# Mutating a nanobody against ribosome-binding factor A

The target was ribosome-binding factor A from Bacteroidota: MSVRQEKFEGIIQQHLADIFQRNPEFVNREFVTISKVEVSPDLGYAKVFLSLIKIQNRAEMLRMVNLQNGQIRKQLASKIRNQARIVPELNFIIDDSLDYAFHMDAVLKKVHDEDERKRNENK

The starting nanobody, numbered sequentially along its chain: QVQLQESGGGSVQAGGSLRLSCVASGSTSSLSGMDWYRQAPGKQRELVAGISKLGFIAYGDFVKGRFTISRDNAKNTVYLQMDSLKPEDTAVYYCAASSETKRPDEYDYWGHGTQVTVSS

Modelled complex:
């Protein structure tokens, strides 16, 4: 990944974070962070990875954010017009790295609960 | 299969209000949400408002606080309260739903639409 891509990713990440802070309705006033931005080599496309701490309904939240994609991109365009000639198309994606940790906790709890039930059935 | 039926459309003077309803029937438990779109003659269909099962909301940029979406899960009904109506809001309003979607604007089910006419 080029230095130009890395710099642009940082610019997009900073401005998108500000857009969500100033327009909390885009994320339904939930706590959402941008964990990273990955930009294509031609700078025309950006994957925006969202971190959601709450476990439930991440897919629903992502759907609602993506319904507003055009509005979010329009605000990004106005913020970066003096910094870049290209406004990338945006694709919002769930960063599920924390989700894996929560999933493993749930799996371990399920195994524990099954063991407790089986132990109770043998009395 | 899901069927969507809109109601509440009609004619109103500018500055007035209307309340649209969309009732879903059939296999509704698998729906991801129900959203409102509108289409005026010669224009592209555009998002008015969307609402998820758990109440996450999105609005089209032209709404600017004038419309409010809400839902009644027990009745499988989504409402669109439209206030401060303008002639530019004249369109056919459609309810749309998907049981599962890879794209936020892809829908498996559409209602027949309800006409909203706002006179100056």
């Amino acid at each position: 990944m080029s230095v130009r891509q890395e710099k642009f990713e940082g610019i997009i990440q900073q401005h998108l974070a500000d857009i969500f802070q100033r327009n909390p309705e885009f994320v339904n006033r939930e706590f959402v962070t941008i964990s990273k931005v990955e930009v294509s080599p031609d700078l025309g496309y950006a994957k925006v990875f969202l971190s959601l701490i709450k476990i439930q309904n991440r897919a629903e939240m992502l759907r609602m954010v993506n319904l507003q994609n055009g509005q979010i991109r329009k605000q990004l365009a106005s913020k970066i017009r003096n910094q870049a000639r290209i406004v990338p198309e945006l694709n919002f994606i769930i960063d599920d790295s924390l989700d894996y940790a929560f999933h493993m906790d749930a799996v371990l709890k399920k195994v524990h609960d099954e063991d407790e039930r089986k132990r109770n059935e043998n009395k | 299969q899901v069927q969507l039926q809109e109601s509440g459309g009609g004619s109103v003077q500018a500055g007035g209000s209307l309340r649209l309803s969309c009732v879903a029937s059939g296999s509704t438990s698998s729906l991801s949400g129900m959203d409102w779109y509108r289409q005026a003659p010669g224009k592209q269909r555009e998002l008015v408002a969307g609402i998820s099962k758990l109440g996450f909301i999105a609005y089209g940029d032209f709404v600017k606080g004038r419309f409010t979406i809400s839902r009644d899960n027990a009745k499988n009904t989504v409402y669109l309260q439209m206030d401060s109506l303008k002639p530019e809001d004249t369109a056919v309003y459609y309810c749309a739903a998907s049981s599962e979607t890879k794209r936020p604007d892809e829908y498996d089910y559409w209602g027949h639409g309800t006409q909203v006419t706002v006179s100056s």

All structures and effects on binding here were computational predictions, not measurements.

The first mutant was I57T+D105F. In the binder's CDR2, the Ile57 backbone hydrogen-bonded to target Asn28, while Asp105 in CDR3 had no steady partner. The result was a large predicted loss. The binder could not be placed reliably, leaving the cause unclear.

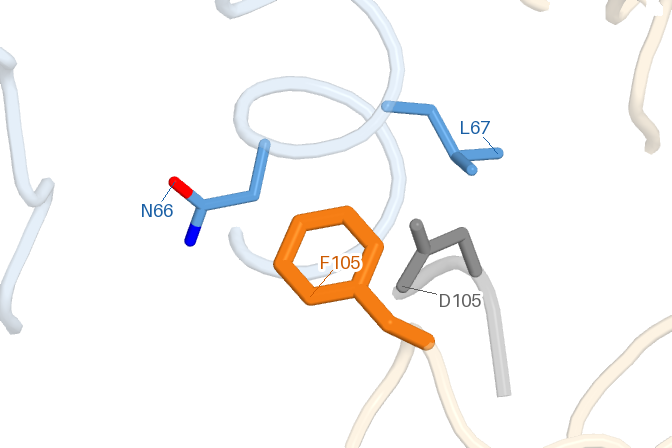
D105F overlaid on the earlier pose near target Asn66 and Leu67, with the old side chain gray, the new one orange and target residues blue. These views use one predicted model apiece and draw its polar contacts as dashes; the discussion ignores those that don't recur across predictions.

I51T+Y107F changed two peripheral binder residues: Ile51 grazed target Arg63 and Met64, and Tyr107 grazed Arg63 and Leu67. It ranked far lower. Thr51 gained a backbone hydrogen bond to Arg63, but CDR2 lost backbone bonds to target Glu60 and Asn28, suggesting a disturbed loop.

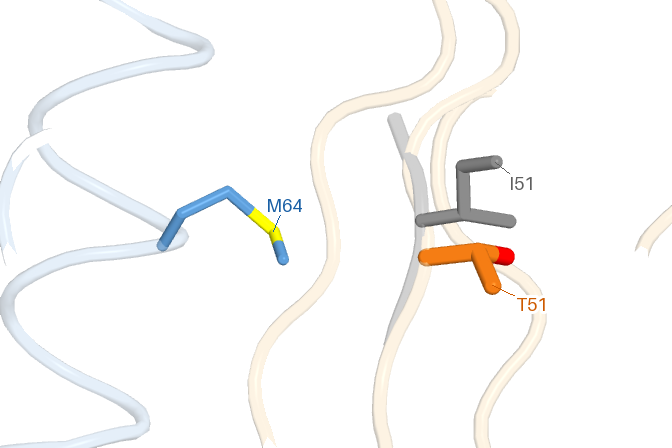
I51T beside target Met64.

I51D+Y107P replaced the same lightly touching pair, and the predicted effect was negative. Asp51 also bonded to target Arg63 through its backbone, but the pose shifted and binder Ser52, Leu54 and Phe56 lost contacts with target Glu60. Both mutants may have suffered from loosening that grip.

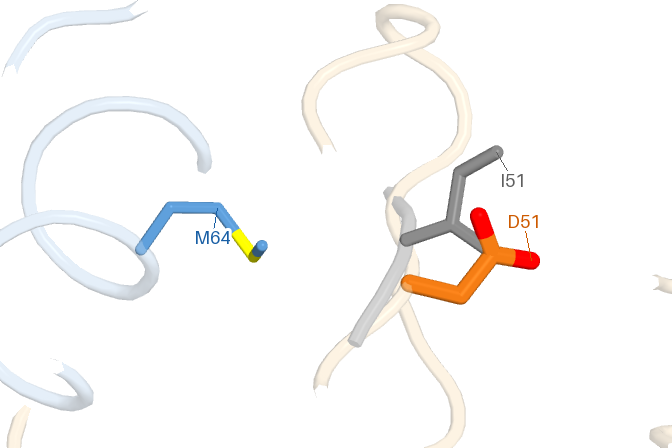
I51D beside target Met64.

D35L+L54W+D105T altered binder Asp35, which formed a salt bridge with target Arg63, Leu54, which rested against target Asn57 and Glu60, and the unengaged Asp105. It was predicted to impair binding severely. No dependable pose emerged; the missing charge or tryptophan's bulk could have been responsible.

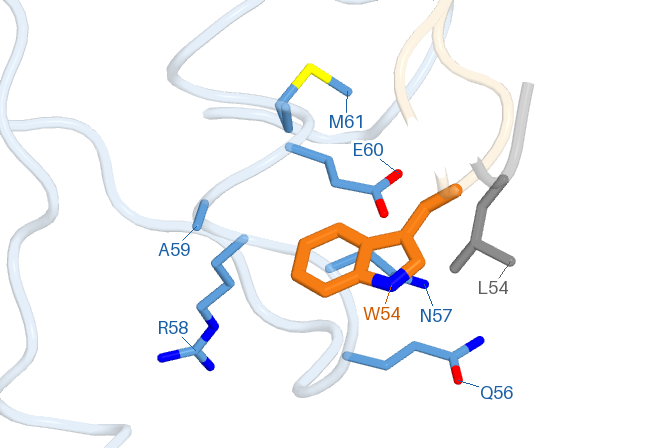
L54W overlaid on the earlier pose, with target Gln56 through Met61.

In F56D+Y107L, the binder's peripheral Tyr107 changed along with Phe56, whose ring nestled among target Asn28, Glu30, Glu60, Met61 and Met64. A large predicted loss followed, with no trustworthy pose. Aspartate probably suited this site poorly, offering little nonpolar surface and a negative charge near glutamates.

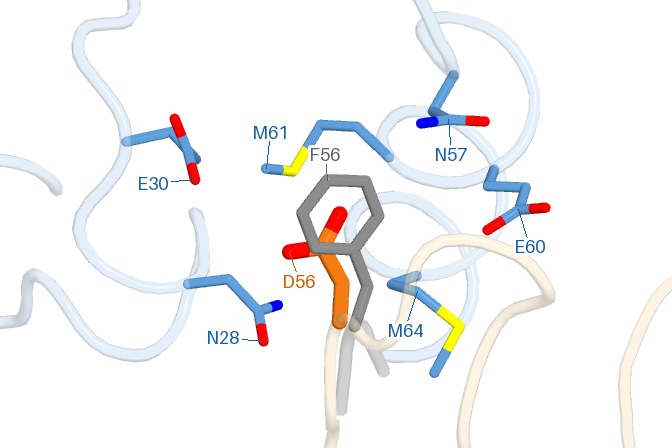
F56D overlaid on the earlier pose near target Glu30, Glu60 and Met61.

K53R+F56Q+P104W replaced that same ring, binder Lys53, which brushed target Glu60, and binder Pro104, which lay against target Arg63 and Asn66. The mutant ranked much lower and its placement was uncertain. Losing the aromatic packing was one plausible cause.

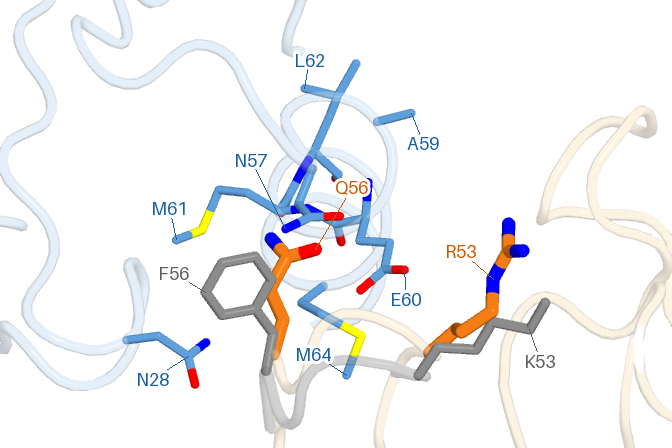
F56Q and K53R overlaid on the earlier pose near target Asn28, Glu60 and Met61.

G33A+I57T+T101P involved binder Gly33, just touching target Arg63, Ile57, backbone-bonded to target Asn28, and Thr101, without a lasting contact. The predicted effect was positive, and this became the best design so far. Thr57 kept the backbone bond and added a side-chain hydrogen bond to Asn28, Pro101 settled against Arg63, and Ala33 still only grazed it. Either new contact may have helped. I57T had also appeared in the first mutant, a reminder that a combined result says little about each member.

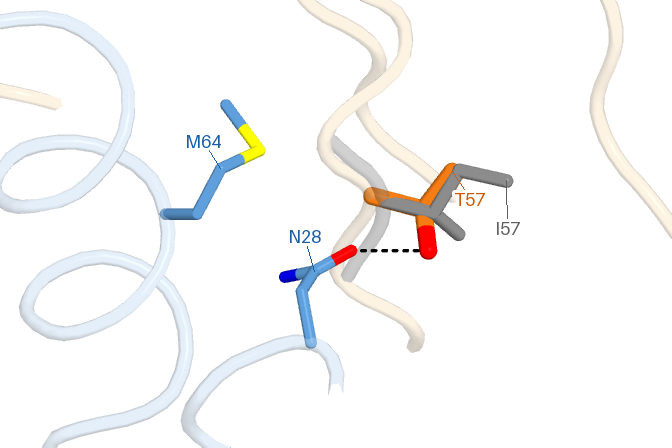
I57T with target Asn28 and Met64.

Built on that design, F56Q+P101A+Y107F changed the binder's ring beside target Met61, its new proline against Arg63 and its lightly touching Tyr107. The predicted loss was large, and no reliable complex formed. Glutamine again seemed a poor substitute for phenylalanine, though it was not tested alone.

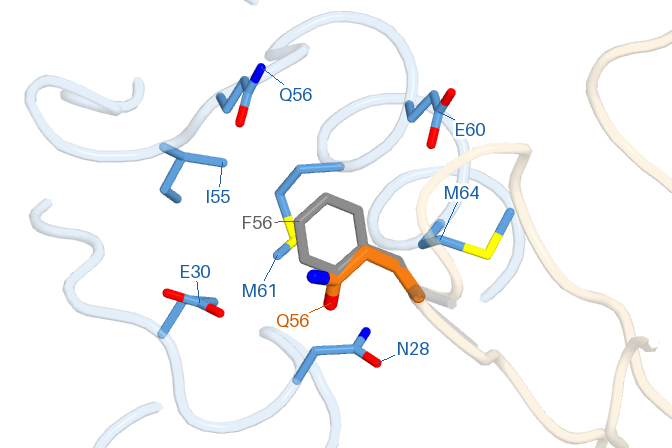
F56Q overlaid on the earlier pose near target Asn28, Ile55 and Met61.

A58Y+P101Y+D105V came next. Binder Ala58 fitted against target Met64, Leu67 and Gln68, while Pro101 met Arg63 and Asp105 skimmed Leu67. The predicted effect was strongly negative. With no credible pose to inspect, crowding by tyrosine in alanine's small space was only a possibility.

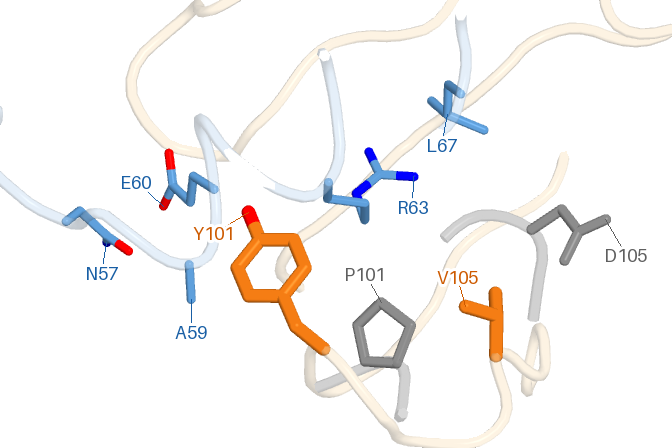
P101Y and D105V overlaid on the earlier pose near target Glu60, Arg63 and Leu67.

A33P+T57V changed binder Ala33, at the edge of target Arg63, and Thr57, hydrogen-bonded to target Asn28. It ranked far lower, without a settled pose. Valine resembles threonine but lacks its hydroxyl, and proline restricts the backbone, so either could have hurt.

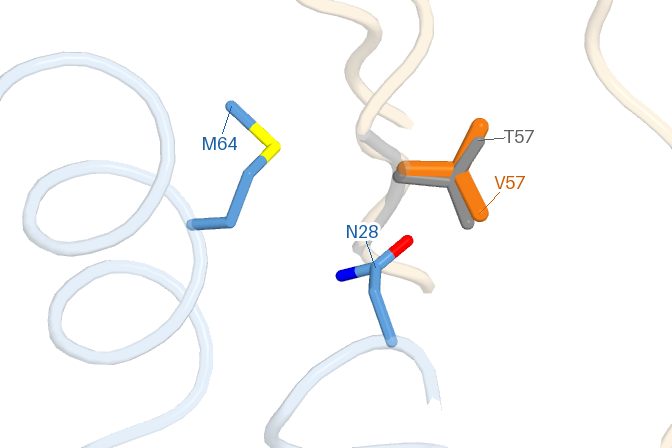
T57V overlaid on the earlier pose near target Asn28 and Met64.

S52G+P101K removed the binder's Ser52 hydroxyl, which hydrogen-bonded to target Glu60, and the proline resting on target Arg63. This gave a predicted gain and became the best design so far. Lys101 had no steady contact and Gly52 touched the target only lightly, but the backbones of binder Lys53 and Gly55 now bonded to Glu60. Glycine may have let the loop close around the carboxylate, trading a side-chain bond for a backbone cradle.

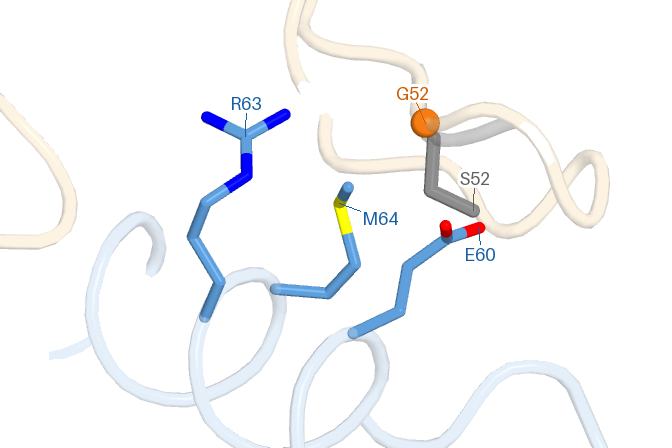
S52G with target Glu60, Arg63 and Met64.

From there, D35S+F56K replaced the binder's salt-bridge partner for target Arg63 and its ring beside target Glu60 and Met61. Binding was predicted to suffer greatly, and the pose was unresolved. Any attraction between lysine and the nearby glutamates apparently could not offset what was removed.

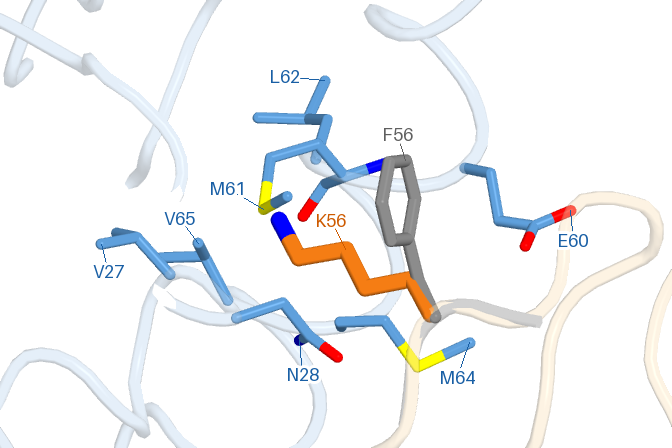
F56K overlaid on the earlier pose near target Asn28, Glu60 and Met61.

G55L+Y59L+Y107F altered binder Gly55 and Tyr59, backbone-bonded to target Glu60 and Gln71 respectively, plus the peripheral Tyr107. It ranked much lower and could not be positioned with confidence. The CDR2 turn might have needed backbone angles that glycine adopts more easily than leucine.

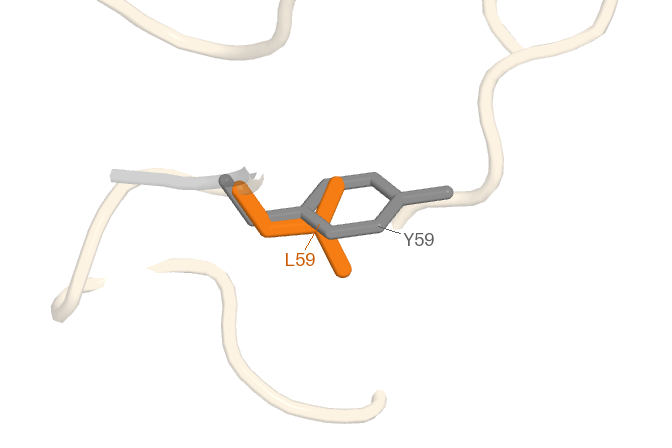
Y59L overlaid on the earlier pose, with no target residue close enough to draw.

In G52E+L54R+G55F, all the replaced binder residues bordered target Glu60, Gly52 loosely and Leu54 and Gly55 through backbone bonds. The outcome was a large predicted loss. No convincing pose resulted, but larger side chains could have crowded the loop, and the new glutamate could have repelled Glu60.

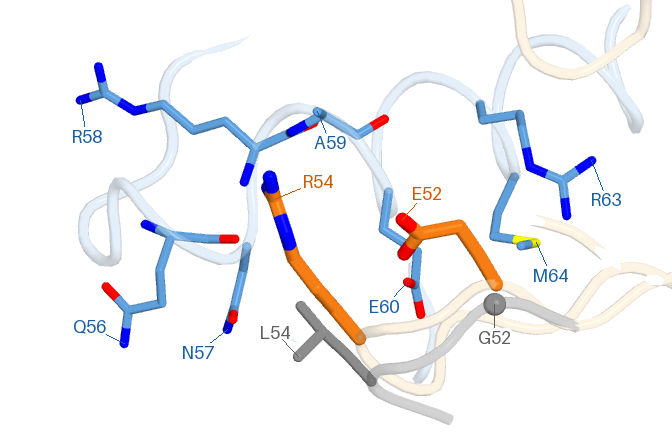
L54R and G52E overlaid on the earlier pose near target Asn57, Glu60 and Arg63.

G52N+Y59F+Y107F enlarged binder Gly52 beside target Glu60 and took the hydroxyls from Tyr59, backbone-bonded to target Gln71, and Tyr107, near Leu67. Its predicted effect was sharply negative, with placement again doubtful. Asparagine may have obstructed the cradle, although every mutant that changed Tyr107 had also ranked lower.

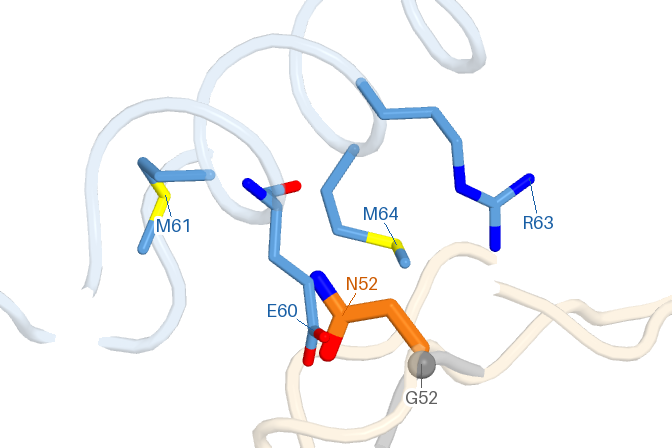
G52N overlaid on the earlier pose near target Glu60, Arg63 and Met64.

L54K+A58L changed binder Leu54, lying on target Glu60, and Ala58, tucked against target Met64, Leu67 and Gln68. It was predicted to impair binding badly and gave no dependable structure. As with tyrosine earlier, position 58 may have lacked room, though lysine could also have contributed.

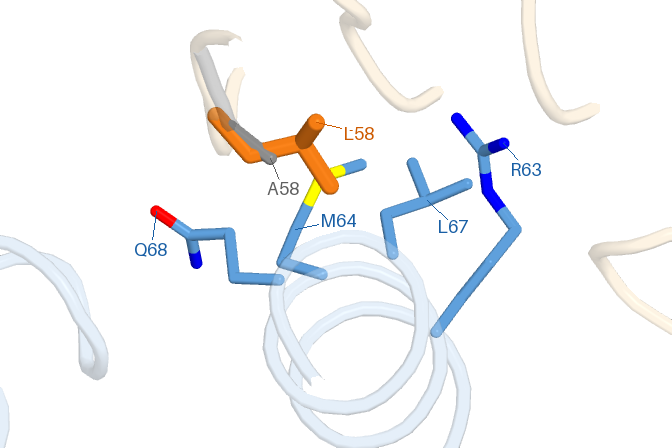
A58L overlaid on the earlier pose near target Met64, Leu67 and Gln68.

G52S+L54S restored the binder's original serine near target Glu60 and replaced the leucine resting on that glutamate. It ranked far lower. The binder adopted a different pose, with Ser52 contacting target Asp96 and Tyr100, and Ser54 bonding to target Ile94 and Asp96. Since Ser52 had suited the original site, losing leucine was the likelier cause.

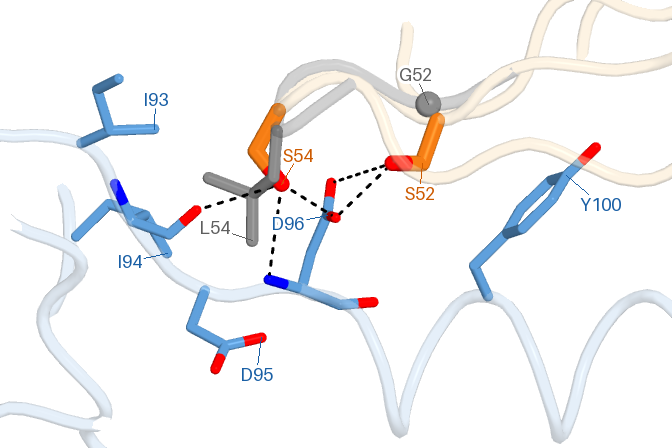
L54S and G52S with the old binder overlaid on the new pose, near target Ile94, Asp96 and Tyr100.

The best design overall carried G33A+S52G+I57T+T101K and ranked far higher than the start, with a confidently predicted interface: QVQLQESGGGSVQAGGSLRLSCVASGSTSSLSAMDWYRQAPGKQRELVAGIGKLGFTAYGDFVKGRFTISRDNAKNTVYLQMDSLKPEDTAVYYCAASSEKKRPDEYDYWGHGTQVTVSS

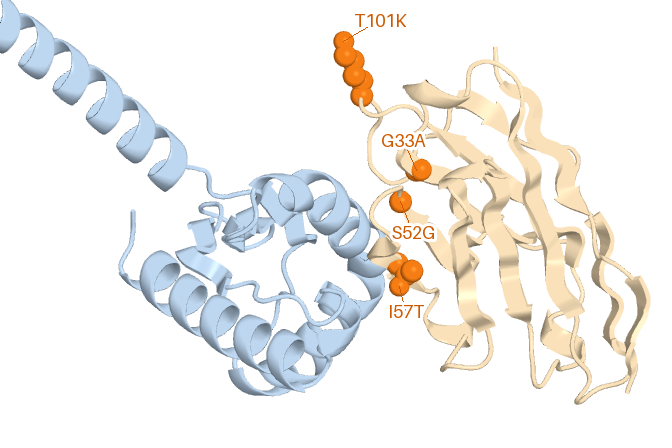
The final complex, with the target pale blue, the binder pale orange and side chains that differ from the start as orange spheres.

The predictions favored a binder that gripped this mostly helical site through CDR2. The backbone of binder residues 53 to 56 cradled target Glu60, with glycines at 52 and 55 and leucine at 54. Alongside it, the preferred binder had an aromatic Phe56 against target Met61 and its neighbors, a Thr57 hydroxyl for target Asn28, and a small Ala58 against target Met64, Leu67 and Gln68. Farther out, the binder's acidic Asp35 and Asp61 paired with target Arg63 and Lys74, its Tyr59 backbone bonded to Gln71, and its Pro104 lay against Arg63, Asn66 and Leu67.

The predictions disfavored mutants with polar or charged replacements for binder Phe56 or Ile51, bulk at 52, 55 or 58, or substitutions of Asp35, Leu54 or Tyr107. Because mutations always came in combination, these preferences for individual positions remained inferences.